# Designing a minibinder against an obstructor-E-like protein

The target was protein obstructor-E-like isoform X1 from Portunus trituberculatus.

Target sequence: MQQPTYPSEFCVRRHGVFADPNEAICNRFHTCKDGFQEGFTDCTAGLHFDPKTGICTWPEAAGRTGCAENPQSCLKNGNFCCDGRQVFTAEGLAVPHPSYVNLDDCQKFYVCLNNLVPQESSCPLGQVFNDKTSLCDYPENVPECKDFYLNNPLFDVLYDDADGDGIRDFGDRRDFTQTSIN

Starting binder: QSPFEREFERIFRQLVAENGGVSQALVDRLMAEFRALEEEDEGASDAEFRRLMQMHLNYVRVKIREARQ

Folding the sequences together gives this model.
Amino acid sequence: MQQPTYPSEFCVRRHGVFADPNEAICNRFHTCKDGFQEGFTDCTAGLHFDPKTGICTWPEAAGRTGCAENPQSCLKNGNFCCDGRQVFTAEGLAVPHPSYVNLDDCQKFYVCLNNLVPQESSCPLGQVFNDKTSLCDYPENVPECKDFYLNNPLFDVLYDDADGDGIRDFGDRRDFTQTSIN
Amino acid sequence: QSPFEREFERIFRQLVAENGGVSQALVDRLMAEFRALEEEDEGASDAEFRRLMQMHLNYVRVKIREARQ
């Protein structure tokens, strides 16, 4: 399969309802308008979405193969998986693309696209992921990552190359701290 | 235009400018997705919606990077 075309990899046609592209997920369909995915719906428990008819029906009638009991979609290295369940904020607001901390690398984080498709992403060089805000931030604002760049001199020499790996302020705060600490 | 839409658009346009090669169709789609997200907001606090907007910006960064490849 070639790279997916925009506007959405979930929308086979511009309008209608379509099966999830992950063959293991048999109970979900995506609603599309003008080629944009407006959301997904899970069939009533025990039913499968039949892409031939566009309705949820009994698994035997839908005839789908490879269905998983508890489907997940994982990165190729297996380090992170998304389970497709809708995430909500504490106040009940739906979160279509949640972000998650990478405990092994302060600069990196994960995103579940539509709660299902895992992606690894990186903050710009010189920043780290702040799990409390879900935003890339300067290390001095993220105590568990405060020394991430100070402990690796290679990152110090790379912090001003914004074109290749992200944007940092020209006046890096560590640089100002070295020159203006007094 | 709401304060959140204004803030999102400012950051989004900066991301687009920094990454080059982003089609107008993708720009329009990503902007429309945020507007839809805000229209679905039914009384969330400003703090909660700001966190949602920030996670949405992470998604936008991923989509822009994909489009450049």

All structures and binding effects described here were predicted by computation, not measured.

## 1. L37F and E48R

Swapping L37F and E48R into the starting binder lowered predicted affinity. On helix 2, L37 had rested against target P96. On helix 3, E48 had hydrogen-bonded to target T89 beside the like-charged target E91. Arginine might seem to suit that acidic neighbour, but the variant could not be placed reliably, leaving the cause unclear.

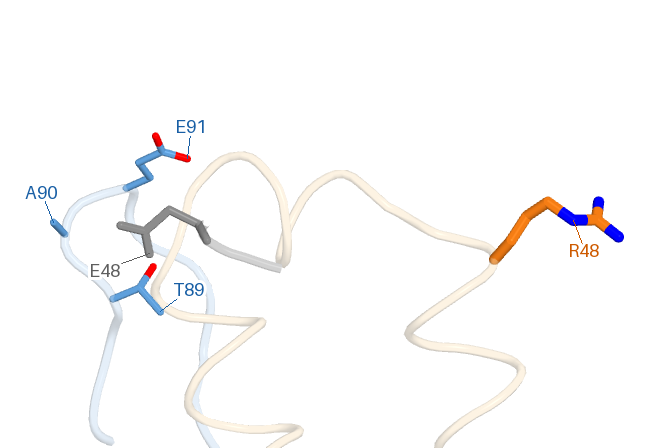
E48R overlaid on the earlier pose, with the old side chain gray, the new one orange, and target T89 and E91 blue. Each close-up shows one of several predicted models, with close polar atoms joined by dashes; only those that persist from model to model count as bonds in the text.

## 2. E48R, L52A and E66G

Together, E48R, L52A and E66G made a poorer predicted binder. No dependable complex emerged. Alanine may have been too small to replace L52 against target L93 and V95, and glycine may have loosened helix 3.

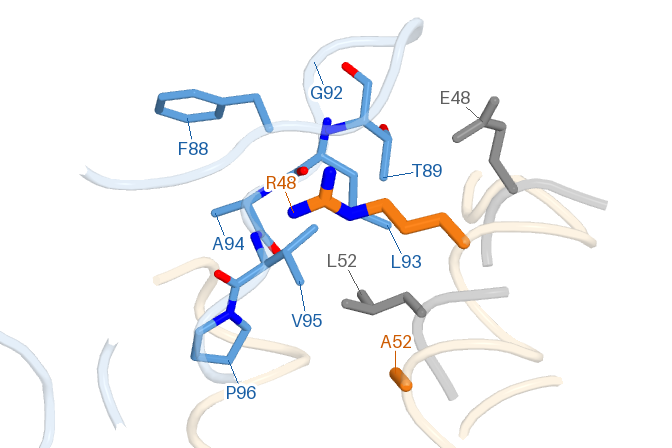
E48R and L52A overlaid on the earlier pose, near target T89, L93 and V95.

## 3. E48L and L52F

With E48L and L52F, predicted affinity fell. Both side chains were hydrophobic, so target L93 and V95 may have required a particular shape as well, although the binding mode was too uncertain to tell. The starting sequence remained the working design.

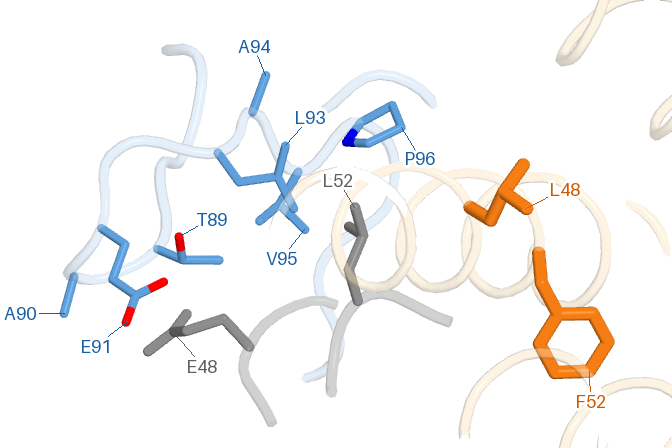
E48L and L52F overlaid on the earlier pose, near target E91, L93 and V95.

## 4. D41N and R65K

D41N and R65K raised predicted affinity sharply and entered the working design. Before and after, position 41 only grazed target L93, and position 65 target S121 and S122. The binder shifted, however: its R51 gained a salt bridge to target E91, and its N58 settled against target S99. Binder S45 and E48 lost hydrogen bonds to target E91 and T89, respectively, and M55 left target S134. The new charge pairing plausibly outweighed these losses, but neither swap could be credited alone.

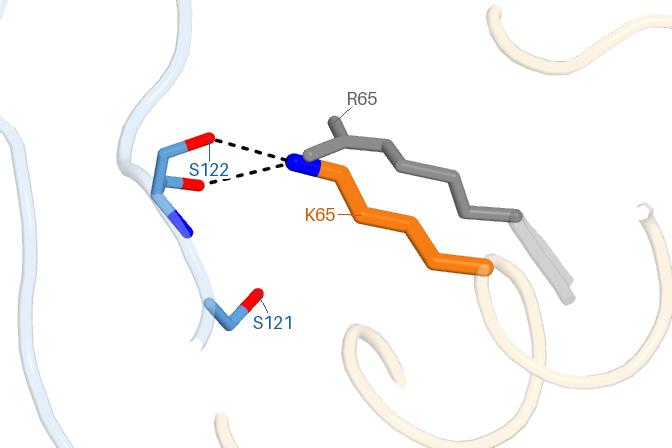
R65K beside target S121 and S122.

## 5. M55I, K63M and K65R

M55I, K63M and the reversal K65R gave a better predicted binder, and all were kept. M55 had lain against target T89 and V95, whereas isoleucine met target S134. K63 had lacked a stable partner, but methionine reached target L113, probably extending the hydrophobic face of helix 3. Position 65 stayed peripheral.

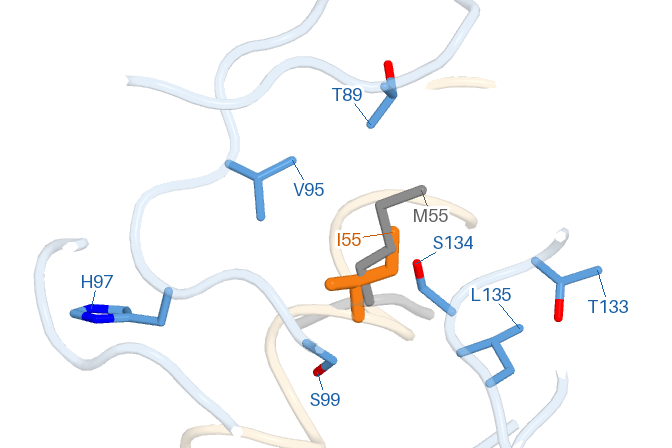
M55I among target T89, V95 and S134.

## 6. V27I and E48A

After V27I and E48A, predicted affinity rose, and both were carried forward. Position 27, on helix 2, made no lasting target contact. Alanine at 48 still touched target E91 but carried no negative charge, which may have eased repulsion. Binder R51 also nestled against E91, while R65 gained contact with target N182 and a hydrogen bond to the target E120 backbone.

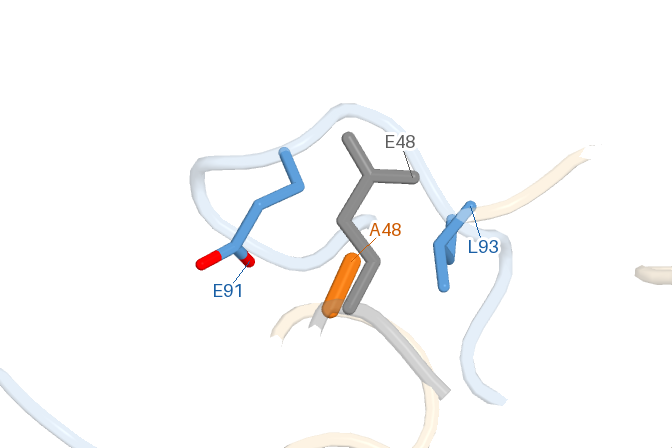
E48A near target E91 and L93.

## 7. N19Y, N41S and I55K

Combining N19Y, N41S and I55K produced a much poorer predicted binder. Position 19, on helix 1, lost a faint contact with target I181, and position 41 still skimmed target L93. Lysine at 55 replaced packing against target S134 with a hydrogen bond, and the binder moved. That bond may not have repaid the cost of drawing a charged group out of water.

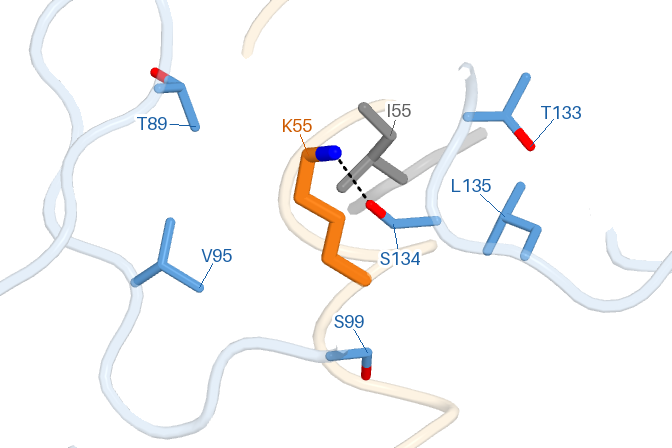
I55K near target T133, S134 and L135.

## 8. N41Y and F49L

N41Y and F49L sent predicted affinity steeply down. Tyrosine went beyond asparagine's light touch, lying against target L93 and A94 and hydrogen-bonding to the A94 backbone. However, position 49 lost its slight contact with L93, binder R51 lost its packing against target E91, and R65 released target E120 and N182. Local gains apparently came at a greater cost elsewhere.

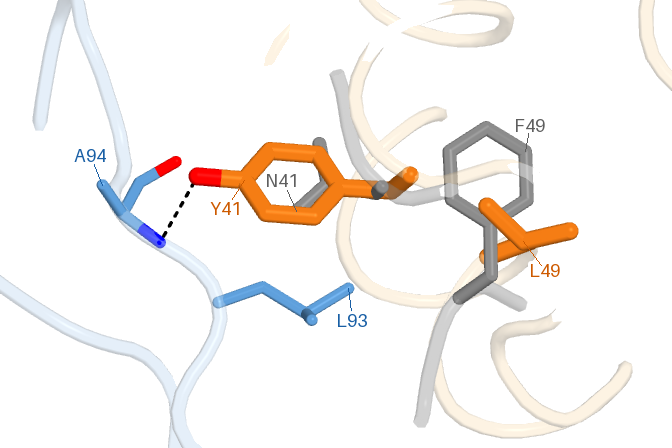
N41Y and F49L beside target L93 and A94.

## 9. L37F, L52T and R65H

The trial of L37F, L52T and R65H yielded a far poorer predicted binder. F37 retained contact with target P96. Threonine at 52, smaller and more polar than leucine, kept target L93 but lost V95. Histidine at 65 reached neither target E120 nor N182. Either loss could have contributed.

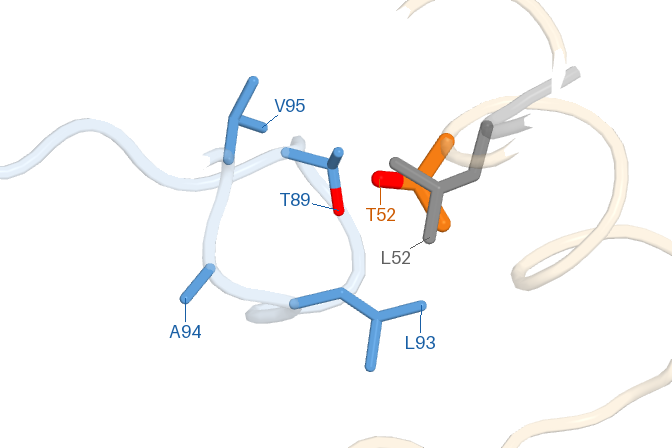
L52T near target L93 and V95.

## 10. F12L and E66L

With F12L and E66L, predicted affinity rose, and the pair joined the working design. Position 12, on helix 1, had no persistent target contact. E66 had merely brushed target Q119, whereas leucine sat against it, and binder V62 gained contact with target L113. Closer nonpolar packing was a likely explanation, though F12L might have acted through the fold.

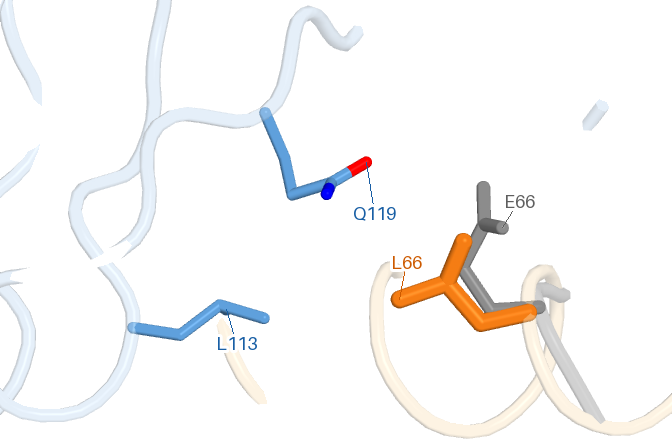
E66L near target L113 and Q119, with the old binder overlaid on the new pose.

## 11. E18Y and L52Y

E18Y and L52Y made a poorer predicted binder. Position 18, on helix 1, stayed out of the interface. Tyrosine at 52 kept target L93 and V95 and hydrogen-bonded to the target A94 backbone, but lost leucine's contact with target T89. The binder shifted and its V62 left target L113, suggesting that the ring was hard to accommodate.

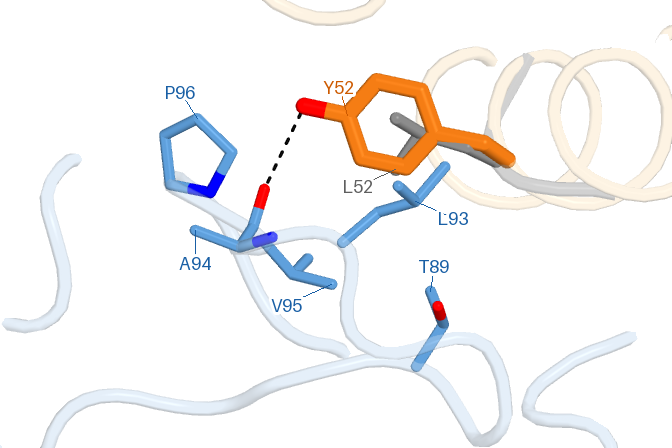
L52Y among target T89, L93, A94 and V95.

## 12. L37F and H56S

Under L37F and H56S, predicted affinity fell sharply. L37 had leaned on target P96, while H56, on helix 3, had only skirted target H97. The variant had no trustworthy placement, so contacts could not explain the drop.

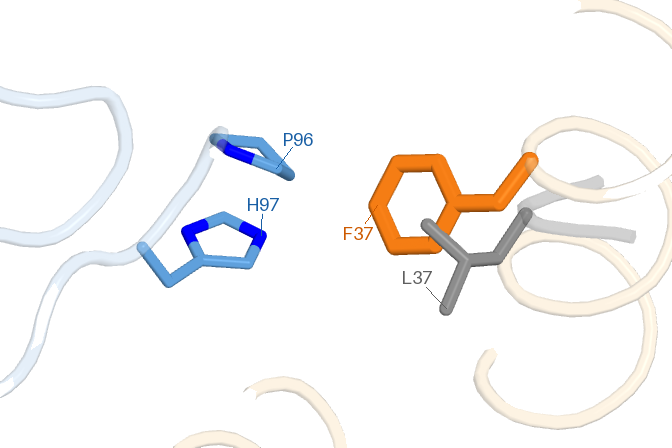
L37F beside target P96 and H97.

## 13. D28F, I55Q and Y59Q

D28F, I55Q and Y59Q resulted in a much poorer predicted binder. Position 28 remained without a target partner, and Q55 preserved isoleucine's contacts with target S134 and L135. Glutamine at 59 held target H97 but lost L113, suggesting that the broad tyrosine ring had usefully spanned both. The binder moved, and new contacts between its E33 and target H97 did not compensate.

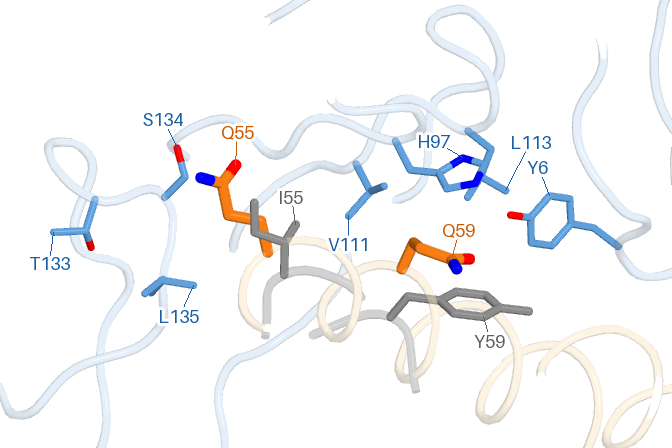
I55Q and Y59Q near target H97, L113, S134 and L135.

## 14. L37M and I55K

The swaps L37M and I55K lowered predicted affinity. Methionine lost leucine's contact with target P96. Lysine left target S134 and L135 to touch T89 and hydrogen-bond to the T133 backbone, while binder V62 lost target L113. The flexible replacements probably fitted less snugly than the branched hydrophobic side chains.

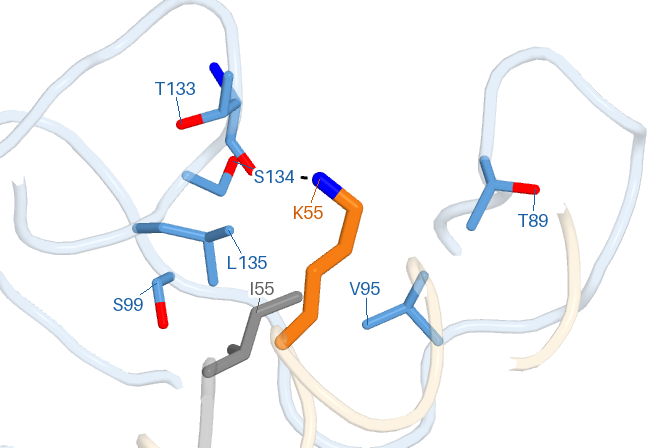
I55K among target T89, T133, S134 and L135.

## 15. N58Q and R65W

N58Q with R65W caused a large fall in predicted affinity. N58 had hydrogen-bonded to target S99 and the S134 backbone while touching F109, and R65 had bonded to the target E120 backbone. Glutamine's extra carbon could have misaligned the amide, and tryptophan could have crowded the edge, but without a reliable model both ideas remained conjecture.

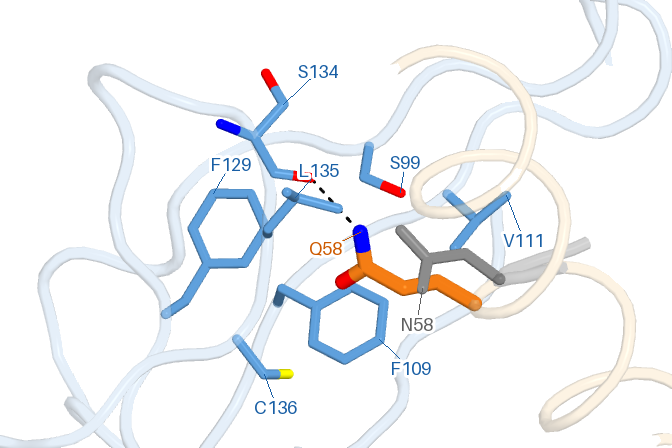
N58Q near target S99, F109 and S134.

## The final design

The best design came from trial 10 and was a far better predicted binder than the start. It carried F12L, V27I, D41N, E48A, M55I, K63M and E66L.

Final sequence: QSPFEREFERILRQLVAENGGVSQALIDRLMAEFRALEEENEGASDAAFRRLMQIHLNYVRVMIRLARQ

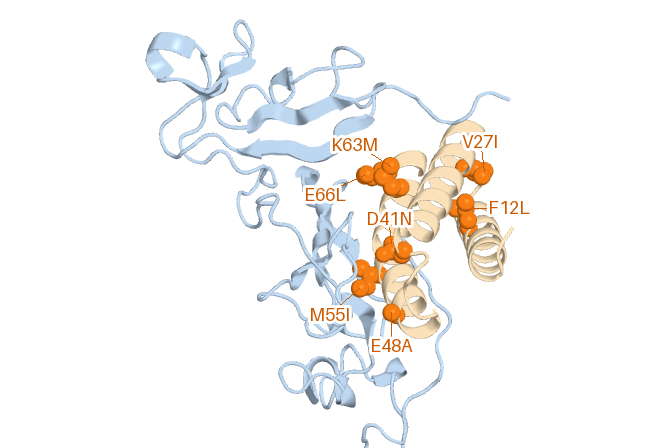
The final complex, with the target pale blue, the binder pale orange and side chains that differ from the start as orange spheres.

## What this target wants from a binder

The predictions favored a largely hydrophobic face on helix 3: leucine at 52 against target T89, L93 and V95, isoleucine at 55 against target S134 and L135, and tyrosine at 59 across target H97 and L113. Binder V62, M63 and L66 continued that face over target V111, L113 and Q119, while L37 on helix 2 covered target P96.

The favored polar residues had specific partners. Binder R51 paired with target E91, with a small, neutral A48 nearby. Binder N58 bonded to target S99 and the S134 backbone, and R65 to the target E120 backbone.

Changes to avoid, by these predictions, included phenylalanine or methionine at 37, smaller or aromatic residues at 52, lysine or glutamine at 55, and glutamine at 58 or 59. Every trial combined swaps, so these preferences remain inferences, strongest where they recurred. An added hydrogen bond repeatedly failed to raise predicted affinity when existing packing was lost alongside it.